Interviewer: A tyrosine stands out on the sheet of Enhancer of rudimentary homolog, where two helices of a 94-residue minibinder meet it.

The target is: MSHTILLVQFSDRKDSRTYIDYESLPLALDGVCQLYEQALKATNPQLKNITYDVNDLFSYIDSLRDMCALVQDRQSNCYIPRDKQWIKDQAFKHLKKQAHV

The starting binder is: NPRIGQASGDANAALVAKIREPIRNFGRELARRGMDPEIARQVAEALIELLARLLAESEQIDEAWFRIAEIQKALARSPRRGREHLREIRRELQ

Structure prediction before any mutation:
């Protein structure tokens, strides 16, 4: 399991920065999806069930002013900084595993 | 955003203490990637000092994390520029 620190800046303002730490990378990737789902609910408060395709999630990630994951590498026991593209790739793999057909 | 309030002062302090050795390990990783080993050691120690300084100047650990992450990304992109990076970190400490 890789302790992961997710860093997000939602807008140009520095006070829109936040950090969230997760016990593992899969939990952090769930957290990324939940950020988008919460944004969808805020825009569409009458929706009871949220559905989206992965390209909508990627567009959301691209809309953020900044996003970075500090992912603990077990072999070296250091935190490796990962950018938006890496997070998208991991989120795609993560969602694909959950959909397992 | 929904979890910011759950990252309290005690949880933040525990997290900061937890990463000191990982920052030193990141320095060793930089050396493996071509940074001069002594410079990499000094970079790691300067990052630890900067984190402590940023926490002392800001009560919000997220600002410290963003700055440390920015510096780590720059180090990972250009490990051969170790002396330049060390100088920049030390300037920020002043």
């Amino acid at each position: 399991m890789s302790h992961t620190i997710l860093l997000v800046q939602f807008s140009d303002r520095k006070d829109s920065r936040t950090y969230i730490d997760y016990e593992s990378l899969p939990l952090a990737l769930d957290g990324v999806c939940q950020l988008y789902e919460q944004a969808l609910k805020a825009t569409n408060p009458q929706l009871k069930n949220i559905t989206y395709d992965v390209n909508d999630l990627f567009s959301y990630i691209d809309s953020l002013r900044d996003m970075c994951a500090l992912v603990q590498d077990r072999q070296s026991n250091c935190y490796i900084p990962r950018d938006k593209q890496w997070i998208k790739d991991q989120a795609f793999k993560h969602l694909k595993k959950q959909a397992h057909v | 955003n929904p979890r910011i309030g759950q990252a309290s002062g005690d949880a933040n302090a525990a997290l900061v203490a937890k990463i000191r050795e990982p920052i030193r390990n990141f320095g060793r990783e930089l050396a493996r990637r071509g940074m001069d080993p002594e410079i990499a050691r000094q970079v790691a120690e300067a990052l630890i000092e900067l984190l402590a300084r940023l926490l002392a100047e800001s009560e919000q650990i997220d600002e410290a994390w963003f700055r440390i992450a920015e510096i780590q990304k720059a180090l990972a992109r250009s490990p051969r520029r170790g002396r330049e990076h060390l100088r920049e970190i030390r300037r920020e400490l002043q």

How should we judge its variants?

Designer: Compare each with the template, the best design so far. Every structure and change in binding here is computed, not measured. That tyrosine is target Tyr19, and binder helices 1 and 3 cover the strands around it. Mutations always refer to the binder.

Interviewer: What does F66L do? In helix 3, Phe66 rests against target Leu7, Val8, Gln9 and Arg17.

Designer: The predicted effect is neutral, so the template stays. Leu66 meets target Pro81 instead, and the binder shifts, gaining backbone hydrogen bonds with target Lys14. These may offset the missing ring.

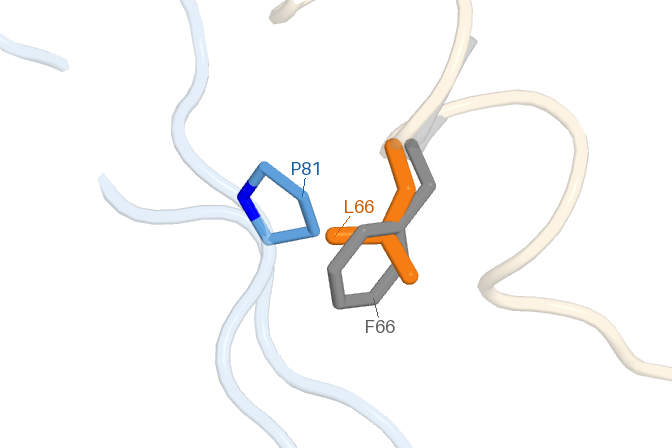
F66L is shown near target Pro81, old binder laid onto the new pose, with the old side chain gray, the new orange and target residues blue. Dashes in these pictures mark polar contacts in a single prediction; the discussion ignores those that don't recur across predictions.

Interviewer: And W65Y with Q72I? Trp65 lies against target Tyr19 and Leu70, while Gln72 grazes target Leu70, Tyr79 and Pro81.

Designer: Together they have a negative predicted effect. No reliable pose emerges, so contacts cannot explain it, and neither mutation can be singled out.

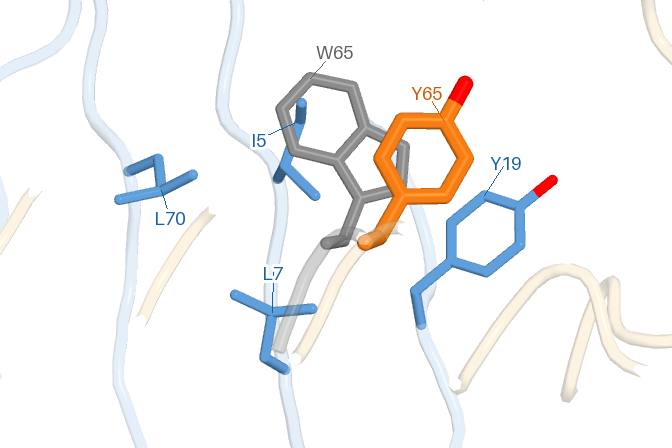
W65Y is shown with target Ile5, Leu7, Tyr19 and Leu70.

Interviewer: Suppose W65Y comes with F26W and D62S. Phe26, in helix 1, skims target Cys78, Tyr79 and Pro81, and Asp62 touches target Thr18 and Tyr19.

Designer: The predicted effect is strongly positive, and this becomes the template. In a shifted pose, Trp26 meets target Cys78, Ser62 hydrogen-bonds to the backbone of target Arg17, and Tyr65 covers target Ile5, Leu7 and Tyr19. Smaller side chains at 62 and 65 may let helix 3 settle onto the sheet, though the credit belongs to the whole set.

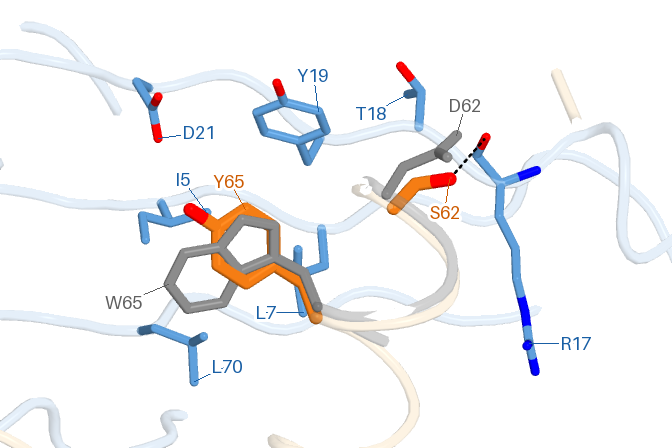
W65Y and D62S appear with target Ile5, Leu7, Arg17 and Tyr19.

Interviewer: What about I61Q and Y65F? Both Ile61 and Tyr65 lean on target Tyr19.

Designer: That pair is negative in the prediction. Gln61 finds no lasting partner, and Phe65 keeps target Leu7 and Tyr19 but loses Ile5. Thinner cover of this hydrophobic patch is a plausible cause.

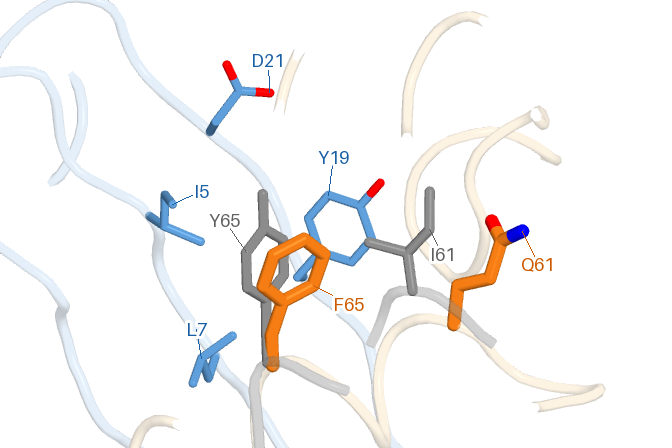
Y65F and I61Q are drawn beside target Ile5, Leu7 and Tyr19.

Interviewer: Take N25T, S62T and A69G. Asn25 hydrogen-bonds to the target backbone at Ser76 and Asn77, Ser62 does so at Arg17, and Ala69 brushes target Leu7, Cys68 and Leu70.

Designer: A large negative effect is predicted, without a dependable pose. Branched threonines might disturb those hydrogen bonds, and glycine might loosen the helix, but that is inference from general chemistry.

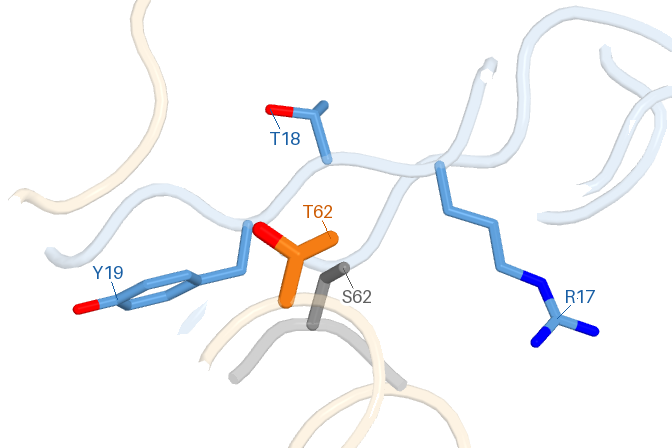
S62T is shown with target Arg17, Thr18 and Tyr19.

Interviewer: How does E63D fare? Glu63 forms a salt bridge with target Arg17.

Designer: Predicted binding is essentially unchanged, and the template keeps Glu63. Asp63 makes the same bridge, probably because the flexible arginine can reach either acid.

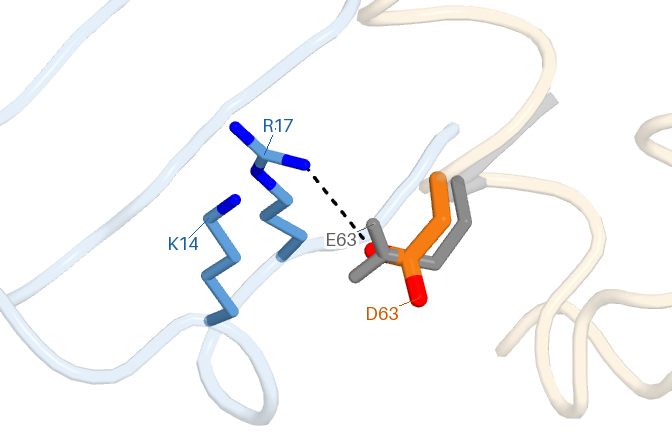
E63D appears beside target Lys14 and Arg17.

Interviewer: And P22Q, N25G and I61L? Pro22 touches target Asn77 and Tyr79, Asn25 holds the nearby target backbone, and Ile61 meets target Tyr19.

Designer: The computed effect is negative. The pose shifts, Gln22 hydrogen-bonds to target Asn77 and the backbone of Cys78 and Tyr79, and Leu61 retains target Tyr19. However, Gly25 lacks the asparagine's bonds and binder Tyr65 leaves target Ile5, losses that may outweigh the gains.

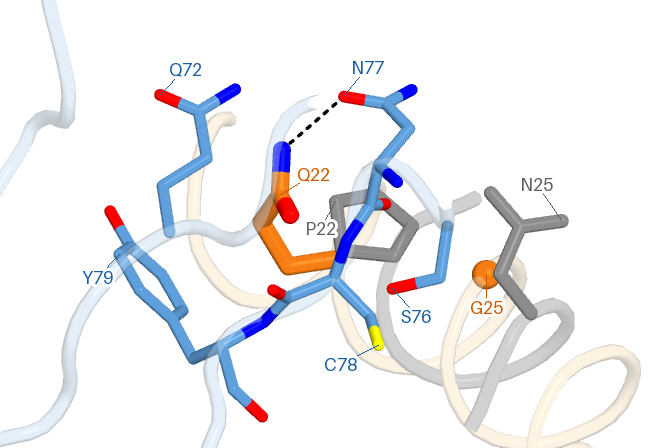
P22Q and N25G are drawn with target Ser76, Asn77, Cys78 and Tyr79.

Interviewer: What happens with Y65Q alone, replacing the ring over target Ile5, Leu7 and Tyr19?

Designer: Its predicted effect is strongly negative. Gln65 only grazes target Ile5 and Leu7. This variant isolates position 65, and suggests that a flexible polar amide cannot replace a broad ring on that nonpolar surface.

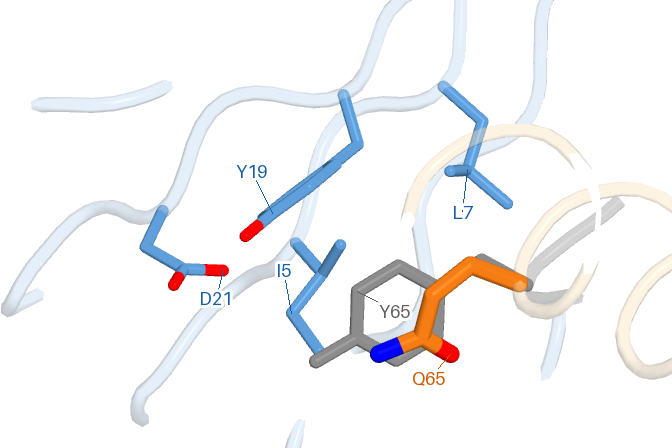
Y65Q is shown with target Ile5, Leu7 and Tyr19.

Interviewer: Consider Y65R, F66I and K73A. Tyr65 covers that same patch, Phe66 spans target Leu7, Val8, Gln9, Arg17 and Asp66, and Lys73 touches target Pro81.

Designer: The prediction is heavily negative. The binder sits differently, with Arg65 against target Leu70 and neither Ile66 nor Ala73 in steady contact. Removing both rings probably costs helix 3 its seat.

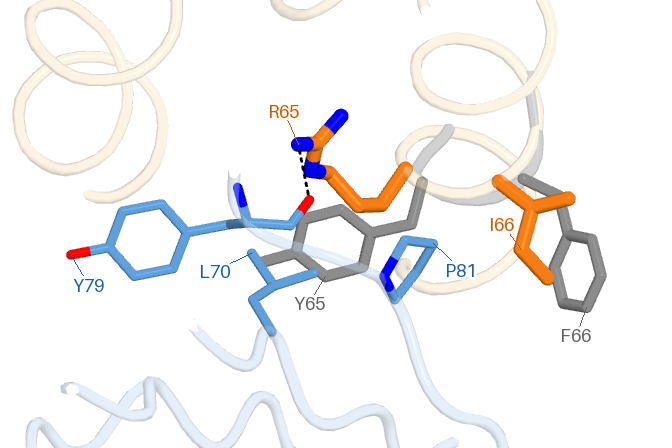
Y65R and F66I appear near target Leu70, Tyr79 and Pro81, with the old binder laid onto the new pose.

Interviewer: What of W26Y and K73M? Trp26 contacts target Cys78, and Lys73 target Pro81.

Designer: They have a positive predicted effect, and both enter the template. With a shift in pose, Tyr26 reaches target Cys78, Ile80 and Pro81, while Met73 lies along target Cys68, Pro81, Arg82 and Asp83. Binder Phe66 adds target Cys68, and binder Gln72 hydrogen-bonds to the backbone of target Tyr79. The smaller ring and uncharged chain seem jointly to fit better around the proline.

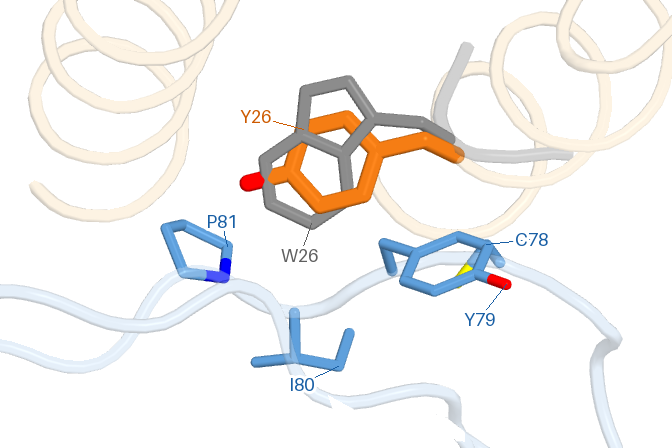
W26Y is drawn with target Cys78, Tyr79, Ile80 and Pro81.

Interviewer: And P2Q, P22L and A69S? Pro2, in a loop, touches target Ile20, Pro22 target Tyr79, and Ala69 target Leu70.

Designer: Here the modelled effect is negative. Gln2 disengages, Ser69 keeps its partner, and Leu22 adds target Gln72 and Cys78. Meanwhile binder Asn25, Tyr26 and Tyr65 lose target Ser76, Ile80 and Ile5, respectively. The added contacts may come at the expense of better ones.

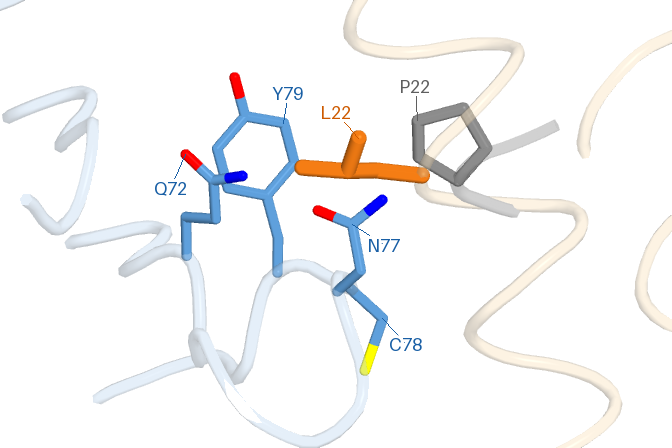
P22L appears with target Gln72, Asn77, Cys78 and Tyr79.

Interviewer: What does Q72I do by itself? Binder Gln72 now bonds to the backbone of target Tyr79 and rests on target Pro81.

Designer: The effect on predicted binding is large and negative. Ile72 touches target Leu70 and Pro81, but its side chain cannot hydrogen-bond, and the same contacts with target Ser76, Ile80 and Ile5 disappear. The glutamine probably helps align both helices on the target.

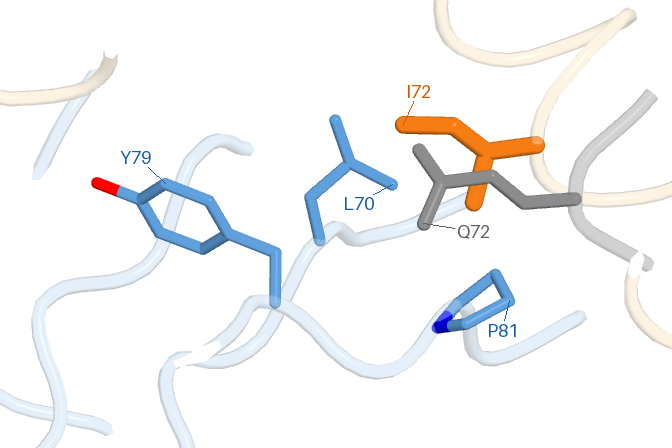
Q72I is shown beside target Leu70, Tyr79 and Pro81.

Interviewer: How about S62L, E63W and Y65M? Ser62 and Glu63 hold target Arg17 by backbone and charge, and Tyr65 covers target Ile5, Leu7 and Tyr19.

Designer: This set comes out strongly negative in the prediction. Leu62 and Trp63 still touch target Arg17, but without the hydrogen bond or salt bridge, and Met65 retains only target Leu7. New backbone bonds from the binder's N-terminal stretch to target Tyr19 and Asp21 apparently cannot compensate.

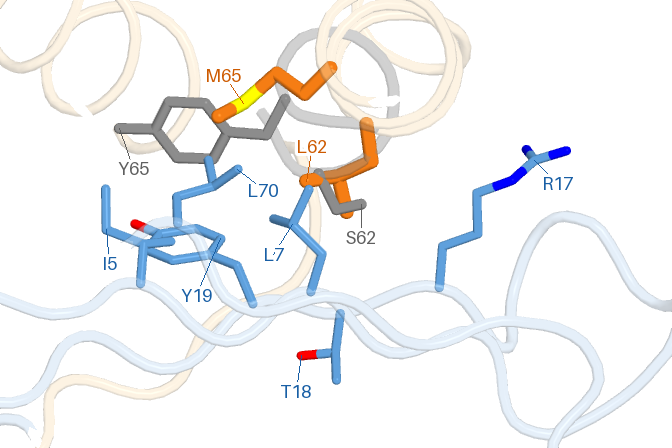
S62L and Y65M are drawn with target Ile5, Leu7, Arg17 and Tyr19.

Interviewer: And I19Y? In the template, binder Ile19 on helix 1 has no lasting contact with the target.

Designer: A positive effect is predicted, and the mutation is carried forward. Binder Tyr19 reaches target Ile5 and Tyr79, so the longer aromatic side chain likely fills space that isoleucine leaves open.

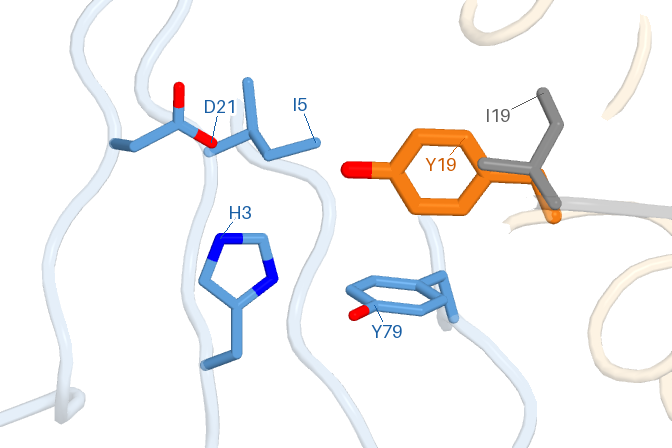
I19Y appears with target His3, Ile5, Asp21 and Tyr79.

Interviewer: What follows from P22A with R32E? Pro22 sits on target Tyr79, and Arg32 just reaches target Ser76.

Designer: The prediction is neutral, leaving the template as it is. Ala22 still meets target Tyr79, and Glu32 has no steady partner. A small side chain may suffice at 22, though the binder adopts a different pose, which makes that reading uncertain.

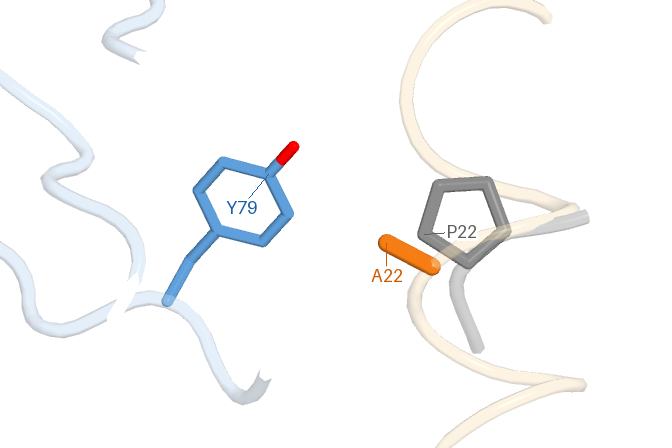
P22A is shown by target Tyr79, with the old binder laid onto the new pose.

Interviewer: Take R32S, S62I and A69L. Arg32 skims target Ser76, Ser62 nestles against target Arg17, Thr18 and Tyr19, and Ala69 meets target Leu70.

Designer: Their computed effect is sharply negative, and no trustworthy pose results. Isoleucine lacks serine's hydroxyl, and extra bulk at 62 and 69 could push helix 3 off the sheet.

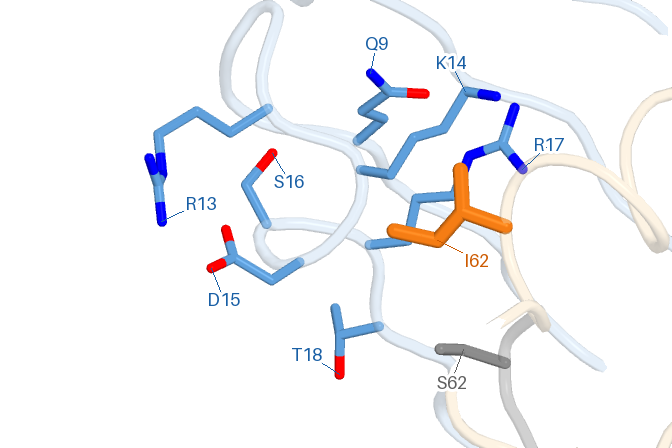
S62I appears near target Arg17 and Thr18, with the variant laid onto the earlier design's pose.

Interviewer: And P22D with M73Q? Pro22 touches target Tyr79, and Met73 spans target Cys68, Pro81, Arg82 and Asp83.

Designer: The predicted effect is negative. Asp22 hydrogen-bonds to target Gln72, but Gln73 keeps only target Pro81. As the pose shifts, binder Tyr19 and Tyr65 both leave target Ile5, and binder Asn25 loses its bond to target Ser76. The new contacts seem too little to repay that.

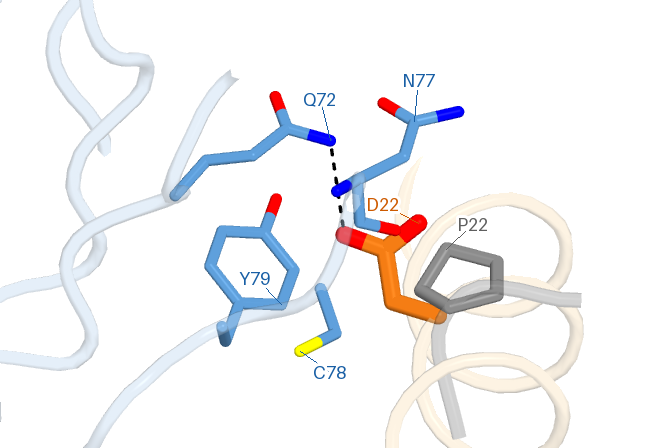
P22D is drawn with target Gln72, Asn77, Cys78 and Tyr79.

Interviewer: What about E63L and F66D? Glu63 pairs with target Arg17, and Phe66 lies across the sheet around target Leu7.

Designer: Little change is predicted, so the template stands. In a different pose, Leu63 has no stable contact and binder Asp66 merely brushes target Pro81. The contacts do not explain why these losses are tolerated.

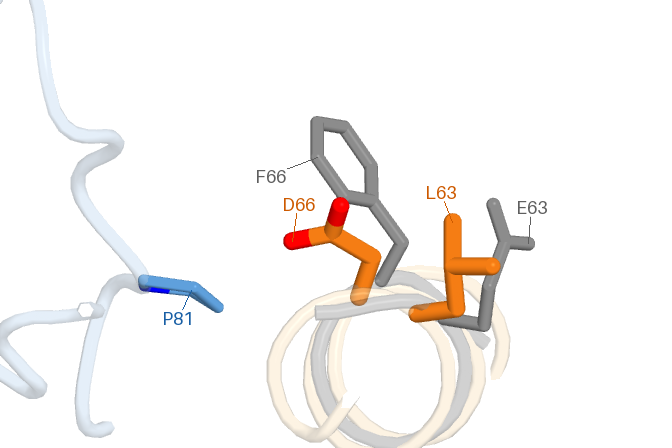
F66D and E63L are shown with target Pro81, the old binder laid onto the new pose.

Interviewer: Which design ranks best overall?

Designer: The one carrying I19Y, F26Y, D62S, W65Y and K73M. Against the start, the predicted effect is strongly positive, and the interface is modelled with confidence.

Its sequence is: NPRIGQASGDANAALVAKYREPIRNYGRELARRGMDPEIARQVAEALIELLARLLAESEQISEAYFRIAEIQMALARSPRRGREHLREIRRELQ

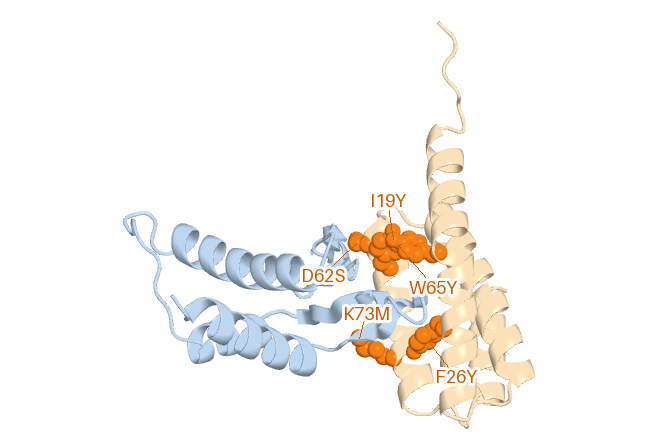
The whole final complex shows the target in pale blue and the binder in pale orange, with side chains that differ from the start as orange spheres.

Interviewer: So what does this target want from a binder?

Designer: The predictions favor aromatic cover of its sheet, held in place by hydrogen bonds to its backbone. That means binder Tyr65 over target Ile5, Leu7 and Tyr19, with nonpolar Ile61 alongside, and binder Tyr19 against target Ile5 and Tyr79. Binder Tyr26 and Met73 are favored as a pair around target Pro81. The backbone bonds run from binder Gln72 to target Tyr79, Ser62 to target Arg17, and Asn25 to target Ser76 and Asn77, although only the glutamine is varied alone.

Binder Phe66 and an acid at 63 facing target Arg17 suit this pose, but can be replaced at little predicted cost when the binder repositions. The clearest things to avoid are glutamine in place of the ring at 65 and isoleucine in place of the amide at 72. On the less direct evidence of combined mutations, the predictions also favor keeping 22 compact, 62 a serine and 69 an alanine.